# Reshaping a minibinder against a thioredoxin family protein

The target is a thioredoxin family protein: MSNKTQNTEIGVIIISGSCCIPGMAPFDEQAKRVVEQAVSETDVKVQVKVIPASTAYFGAIPKDVMAKIITEFNQSGRMPLPAVLINGKVVSYGVPKVEDVKTALLQTLDTKEIKEDAK

The starting minibinder is: GPEEERFIRIFRRYFERIMEYRRQGNREEAVRLAREFSGEMREFERRNKKLSPEMRFILFLFSSFVRSIL

Here is the predicted structure of the unmutated complex.
């Protein structure tokens, strides 16, 4: 039986530029390690996915999230990748700080627990 | 608009075919398509002097991709 019924797990998505932009792989790896460190330090259960920016653009993430990335690119003049998302909310454009990921994980968990308790 | 949406579909097709040739180890065909794709992007830019934010992002992303192959 491989069916999972866990409803408290938080999804982390790292949108990677390495499909398309030379030299991005080290930044993707750094972002992943920062997320892993934040997970270890908060003991929050997460699933982490790495999604290429090309795949993300062609439908793998919600259009409103993609629109935020496009807006950031146009406002900053820089490619805002790797982009880190927690439950669909952008935490960083580029490699995040560990403390920012920890804060986002804990805020996300708190919101889920409030909604579960209110049922 | 609709014209940009048509070009995005063309760009998707080029990207997918180039990636398939790369997975097969067929660098010669991947480079040939990358040159075509580059030409299509340049022609689109020549015809369209004002680009939407979405097109700016896509052209940057795929121009970088093509340069990584050529």
């Amino acid at each position: 039986m491989s069916n999972k019924t866990q409803n408290t797990e938080i999804g982390v998505i790292i949108i990677s530029g390495s499909c398309c932009i030379p030299g991005m792989a080290p930044f993707d790896e750094q972002a992943k390690r920062v997320v892993e460190q934040a997970v270890s330090e908060t003991d929050v259960k997460v699933q982490v996915k790495v999604i290429p920016a090309s795949t993300a653009y062609f439908g793998a993430i919600p259009k409103d999230v993609m629109a935020k990335i496009i807006t950031e690119f146009n406002q900053s003049g820089r490619m805002p990748l790797p982009a880190v998302l927690i439950n669909g909310k952008v935490v960083s454009y580029g490699v995040p700080k560990v403390e920012d990921v920890k804060t986002a994980l804990l805020q996300t968990l708190d919101t889920k627990e409030i909604k579960e308790d209110a049922k | 608009g609709p014209e940009e949406e048509r070009f995005i579909r063309i760009f998707r097709r080029y990207f997918e075919r180039i990636m398939e040739y790369r997975r097969q180890g067929n660098r010669e065909e991947a480079v040939r398509l990358a040159r075509e794709f580059s030409g299509e992007m340049r022609e689109f830019e020549r015809r369209n002097k004002k680009l939407s934010p979405e097109m700016r992002f896509i052209l940057f992303l795929f121009s970088s991709f093509v340069r990584s192959i050529l």

All structures and outcomes here are computed predictions, not measurements.

## Along helix 3

The first trial makes Phe60→Asp and Ser68→Ala, after which the binder is predicted to hold the target far more loosely than its parent, the starting design. Asp60 still meets target Phe73 and Met79, but a charge probably suits these greasy neighbors poorly. Ala68 only grazes target Pro22, where serine sat snugly. Neither mutation is kept.

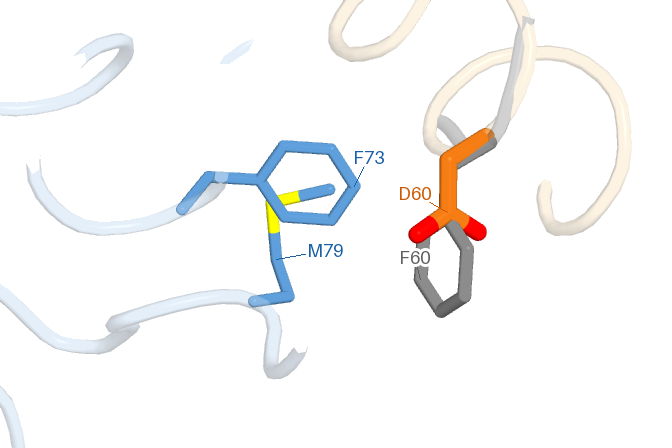
Phe60→Asp, with the old side chain gray, the new one orange, and target Phe73 and Met79 blue. Dashes in these pictures mark polar contacts in a single prediction; a bond that most other predictions lack is treated as absent in the text.

Once Tyr21→Leu and Met55→Ala are made, the binder is expected to grip more tightly. Neither position, on helices 1 and 3 respectively, steadily touches the target before or after. The effect may be indirect: binder Ile8 gains contact with target Phe58, and binder Phe15 with target Cys20. This becomes the parent.

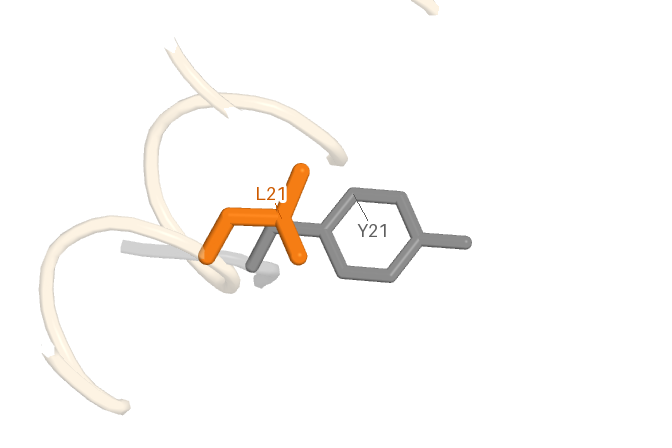
Tyr21→Leu, with no target residue close enough to draw.

## Facing the target's helices

Next come Phe15→Met and Glu54→Lys: a large predicted regression. In the parent, Phe15 on helix 1 rests against target Cys20 and Ser54, while Glu54 hydrogen-bonds to target Tyr57 and touches target Ile70. With a ring removed and a charge reversed, the binder cannot be placed reliably, so the cause stays unclear. The parent stands.

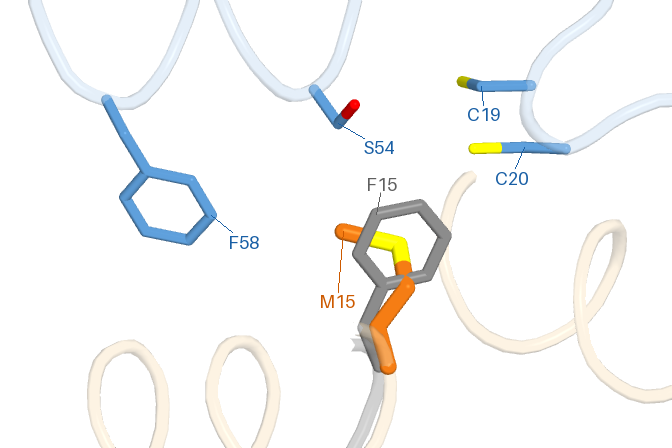
Phe15→Met, laid onto the parent's pose beside target Cys19, Cys20, Ser54 and Phe58.

The Phe57→Ile and Ile58→Met variant is modelled to bind far more weakly. The parent's Phe57 nestles among target Met66, Ile69, Ile70, Phe73 and Met79, and its Ile58 leans on target Tyr57. Isoleucine may be too small to replace the ring, though the variant has no dependable pose to inspect. Both mutations are dropped.

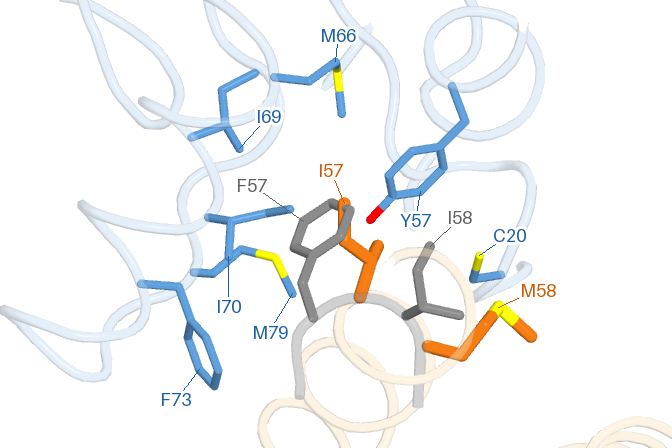
Phe57→Ile and Ile58→Met, with target Cys20, Tyr57, Met66, Ile69, Ile70, Phe73 and Met79.

## The target's cysteine loop

After Phe65→Ala and Leu70→Gln, the predicted hold is looser, and the parent stays. Ala65 preserves both the contact and the backbone-to-backbone hydrogen bond with target Cys20, while the binder's terminal residue 70 has no steady contact in either form. However, binder Ile8 loses target Phe58 and binder Leu61 loses target Ile21, perhaps because removing bulk shifts the fit.

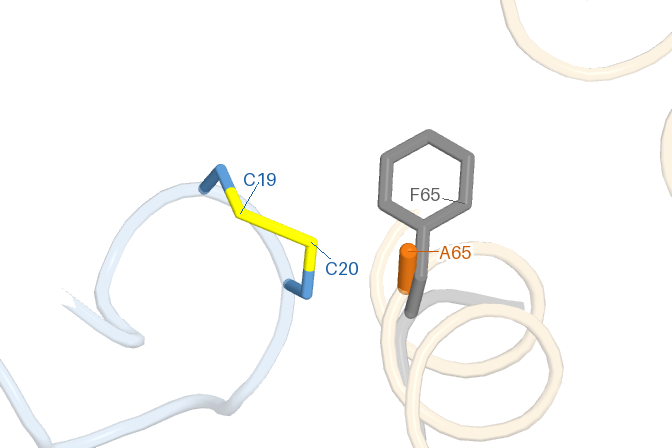
Phe65→Ala beside target Cys19 and Cys20.

With Phe15→His and Ser64→Thr in place, the binder is expected to grip more loosely. Thr64 adds target Cys20 to serine's contact with target Ile21. But the more polar His15 loses target Cys20 and only brushes target Ser54, and binder Leu61 again parts from target Ile21. The pair is discarded.

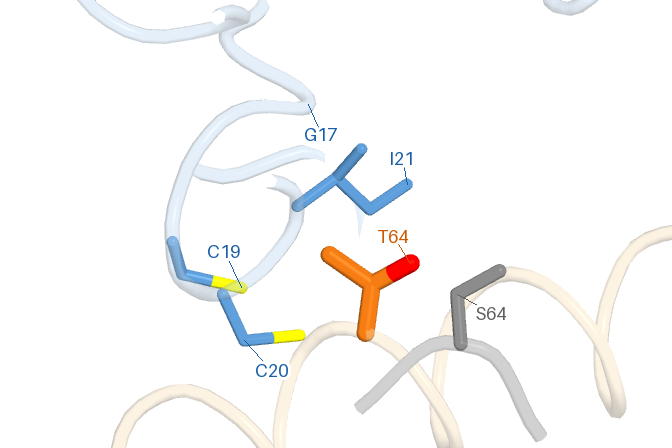
Ser64→Thr beside target Gly17, Cys19, Cys20 and Ile21.

## Around target Tyr57

For Met19→Gln and Glu54→Gly, the prediction is a large improvement. Binder position 19 has no steady contact either way. Gly54 gives up glutamate's packing against target Tyr57 and Ile70 and hydrogen-bonds to that tyrosine through its backbone. Binder Phe57 now reaches target Tyr57, and binder Ile58 reaches target Phe58. Losing the side chain plausibly lets helix 3 settle closer, although neither mutation is tested alone. Both enter the new parent.

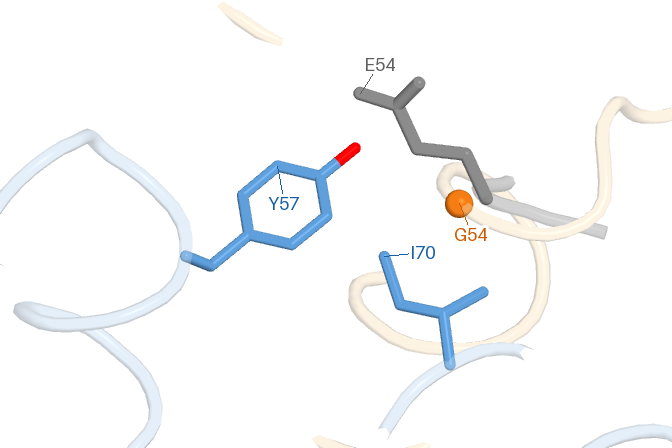
Glu54→Gly beside target Tyr57 and Ile70.

## The rim of the interface

The Ile10→Val and Glu16→Leu variant is computed to bind no differently. These helix 1 positions make no lasting target contact before or after, which may explain why even removing a charge matters little. The parent is retained.

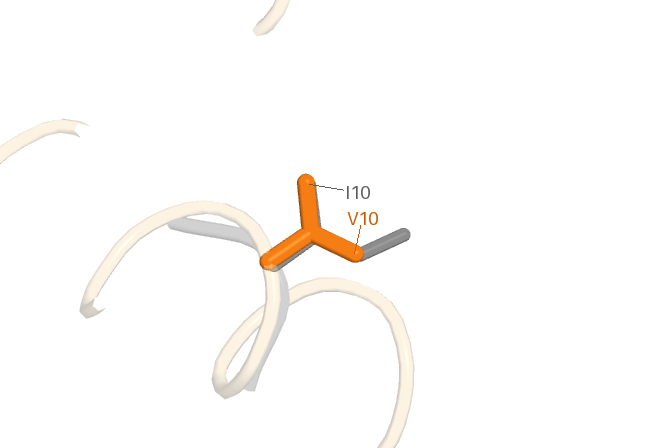
Ile10→Val, with no target residue near enough to show.

After Arg12→Lys and Ser68→Ala, the binder is predicted to hold on about as tightly as the parent, which stays. Lysine, long and positive like arginine, still lies against target Phe58, and this time Ala68 maintains the contact with target Pro22.

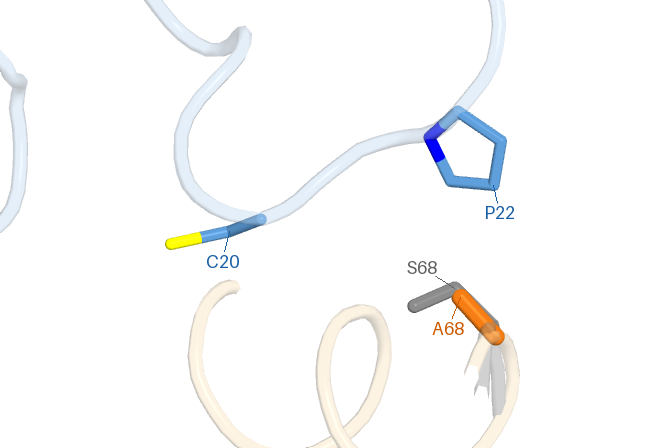
Ser68→Ala beside target Cys20 and Pro22.

Once Arg9→Gln and Arg22→Leu are made, the expected grip is about the same. Neither helix 1 arginine steadily engages the target; Gln9 merely skims target Phe58, and Leu22 finds no partner. Neither is carried forward.

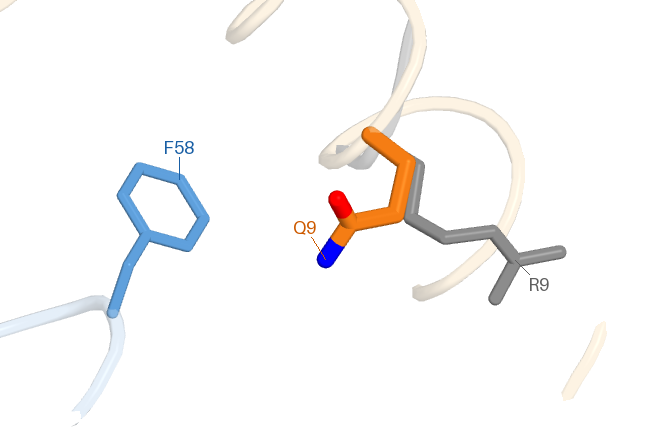
Arg9→Gln near target Phe58.

Lys50→Arg with Ser68→Ala gives no predicted change, so the parent remains. Binder position 50, in a loop, keeps its charge and still lacks a steady contact. Alanine meets target Pro22 as serine does, suggesting the hydroxyl is dispensable.

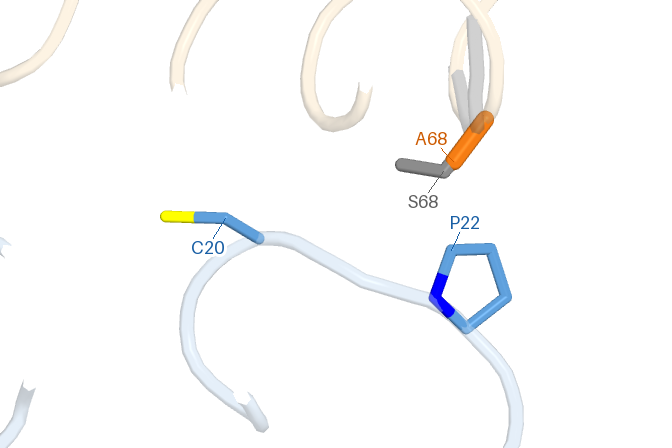
Ser68→Ala, with target Cys20 and Pro22.

## Where helices 1 and 3 meet the target

All told, the Phe15→Gln and Ala55→Phe variant is predicted to bind far more weakly. Gln15 only grazes target Cys19, Cys20 and Ser54, suggesting that a flexible amide cannot stand in for the ring. Phe55, despite its bulk, skims target Tyr57 just as alanine does. Binder Ile58 trades target Phe58 for Ser54, and binder Ile8 picks up target Tyr57. The variant is dropped.

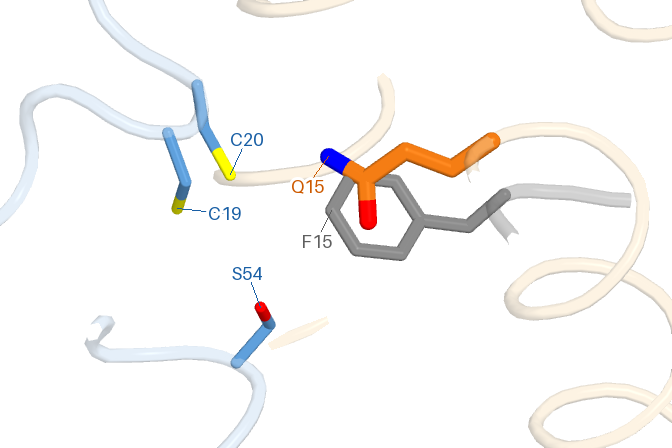
Phe15→Gln beside target Cys19, Cys20 and Ser54.

After Pro53→Tyr and Ile58→Met, the modelled hold is looser. Tyr53 keeps the backbone hydrogen bond to target Asn74 and adds packing there and at target Thr71, while Met58 retains target Tyr57 and Phe58. The cost seems to lie nearby: binder Gly54 and Arg56 lose their hydrogen bonds to target Tyr57 and Asn74 respectively, and binder Phe57 slips off that tyrosine. The parent stands.

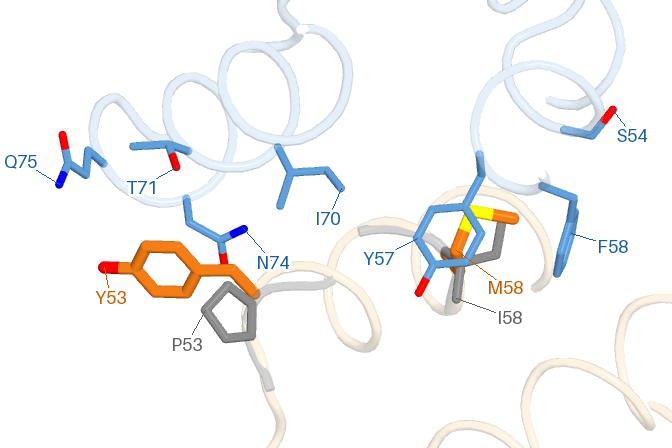
Pro53→Tyr and Ile58→Met among target residues including Tyr57, Phe58, Thr71 and Asn74.

## Helix 3 and its flanking loops

With Ser68→Ala and Leu70→Gln, the binder is expected to grip much as the parent does, and neither is kept. Ala68 preserves the contact with target Pro22, and binder residue 70 remains unengaged. This hints that the earlier Phe65→Ala and Leu70→Gln pair suffered from losing the ring, though the parent has since changed.

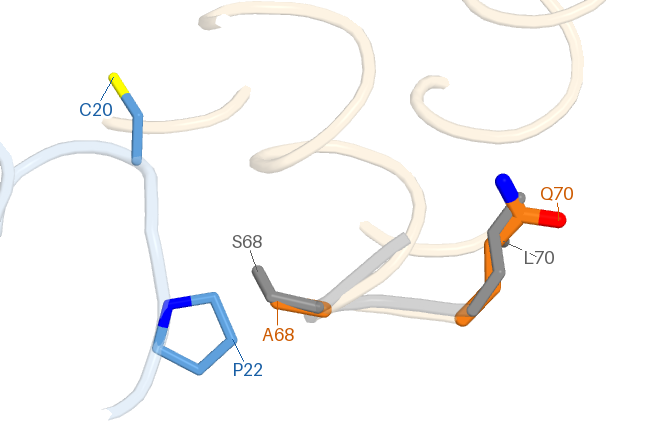
Ser68→Ala and Leu70→Gln, with target Cys20 and Pro22.

Next are Leu51→Pro and Phe60→His: no predicted change, and no new parent. Binder loop position 51 has no steady contact either way. His60 lies against target Phe73 and Met79 as phenylalanine does, so a flat, largely uncharged ring may be enough here.

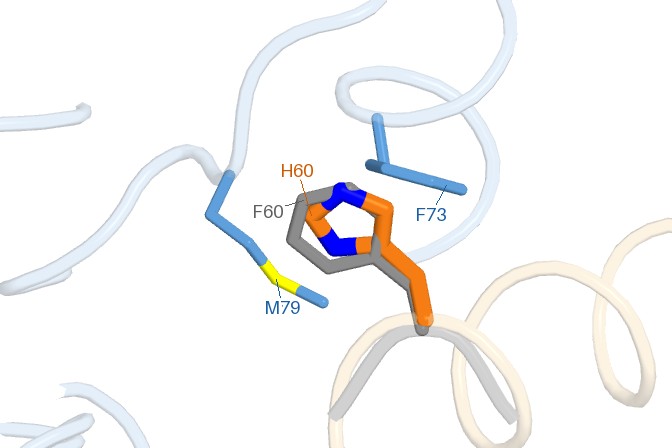
Phe60→His beside target Phe73 and Met79.

## The hydrophobic face

The Phe57→Ser and Ser64→Trp variant is computed to bind far more weakly and is set aside. Small, polar serine replaces the ring spanning the target's hydrophobic patch, while bulky tryptophan replaces a small residue against target Ile21. A cavity, crowding or both could be responsible, but no reliable pose emerges.

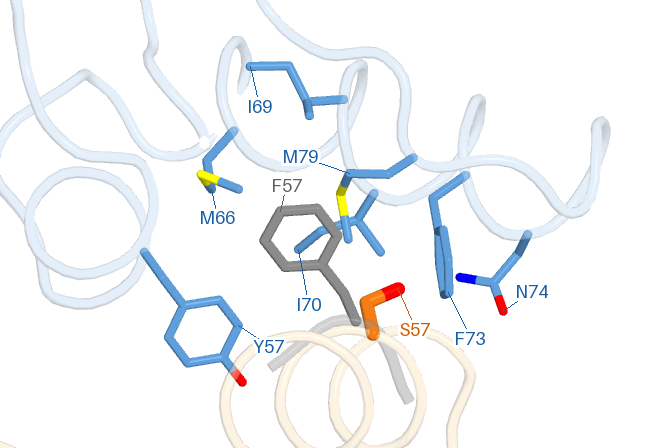
Phe57→Ser, laid onto the parent's pose among target Tyr57, Met66, Ile69, Ile70, Phe73, Asn74 and Met79.

After Phe15→Leu and Ile58→Tyr, the predicted hold is far looser. Leu15 loses target Ser54 and only brushes target Cys19 and Cys20. Tyr58 hydrogen-bonds to the backbone of target Ala53 and meets target Ala53, Tyr57 and Met66, leaving target Phe58. Target Tyr57 switches from binder Gly54 and Phe57 to binder Glu4, Glu5 and Ile8, and binder Phe57 also loses target Ile69. The new contacts apparently cannot repay the disturbed fit, and the parent stays.

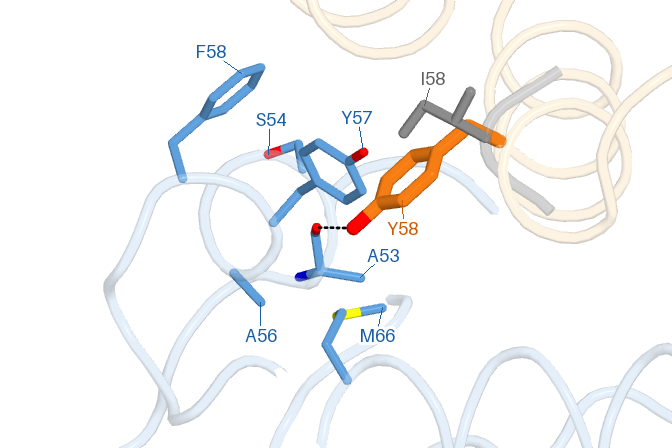
Ile58→Tyr among target residues including Ala53, Tyr57, Phe58 and Met66.

## The whole interface

The best design carries Met19→Gln, Tyr21→Leu, Glu54→Gly and Met55→Ala. It has a confidently modelled interface and is predicted to bind far better than the start.

Its sequence is: GPEEERFIRIFRRYFERIQELRRQGNREEAVRLAREFSGEMREFERRNKKLSPGARFILFLFSSFVRSIL

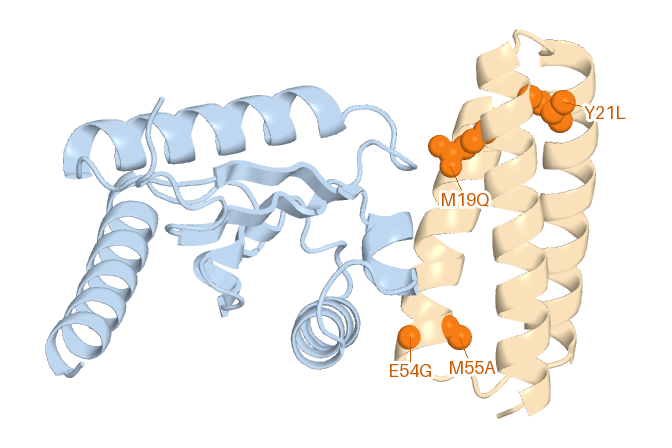
The final complex, with the target pale blue, the binder pale orange and side chains that differ from the start as orange spheres.

The predictions favor a close-fitting, largely hydrophobic face, though paired mutations make each position's preference an inference. Binder Phe57 covers target Tyr57, Met66, Ile69, Ile70, Phe73 and Met79, beside Ile58 and a ring at position 60, either phenylalanine or histidine. Binder Phe15, Leu61, Phe65 and a small Ser64 line the target's cysteine loop, and every variant replacing Phe15 fares worse. Binder Ile8, Arg12 and Phe62 surround target Phe58. The favored hydrogen bonds join binder Gly54 to target Tyr57, binder Pro53 and Arg56 to target Asn74, and binder Phe65's backbone to target Cys20.

On the binder, the predictions tolerate lysine at 12 and alanine at 68. They argue against shrinking the phenylalanines at 15, 57 or 65, placing aspartate at 60, or putting longer or bulkier side chains at 58 or 64.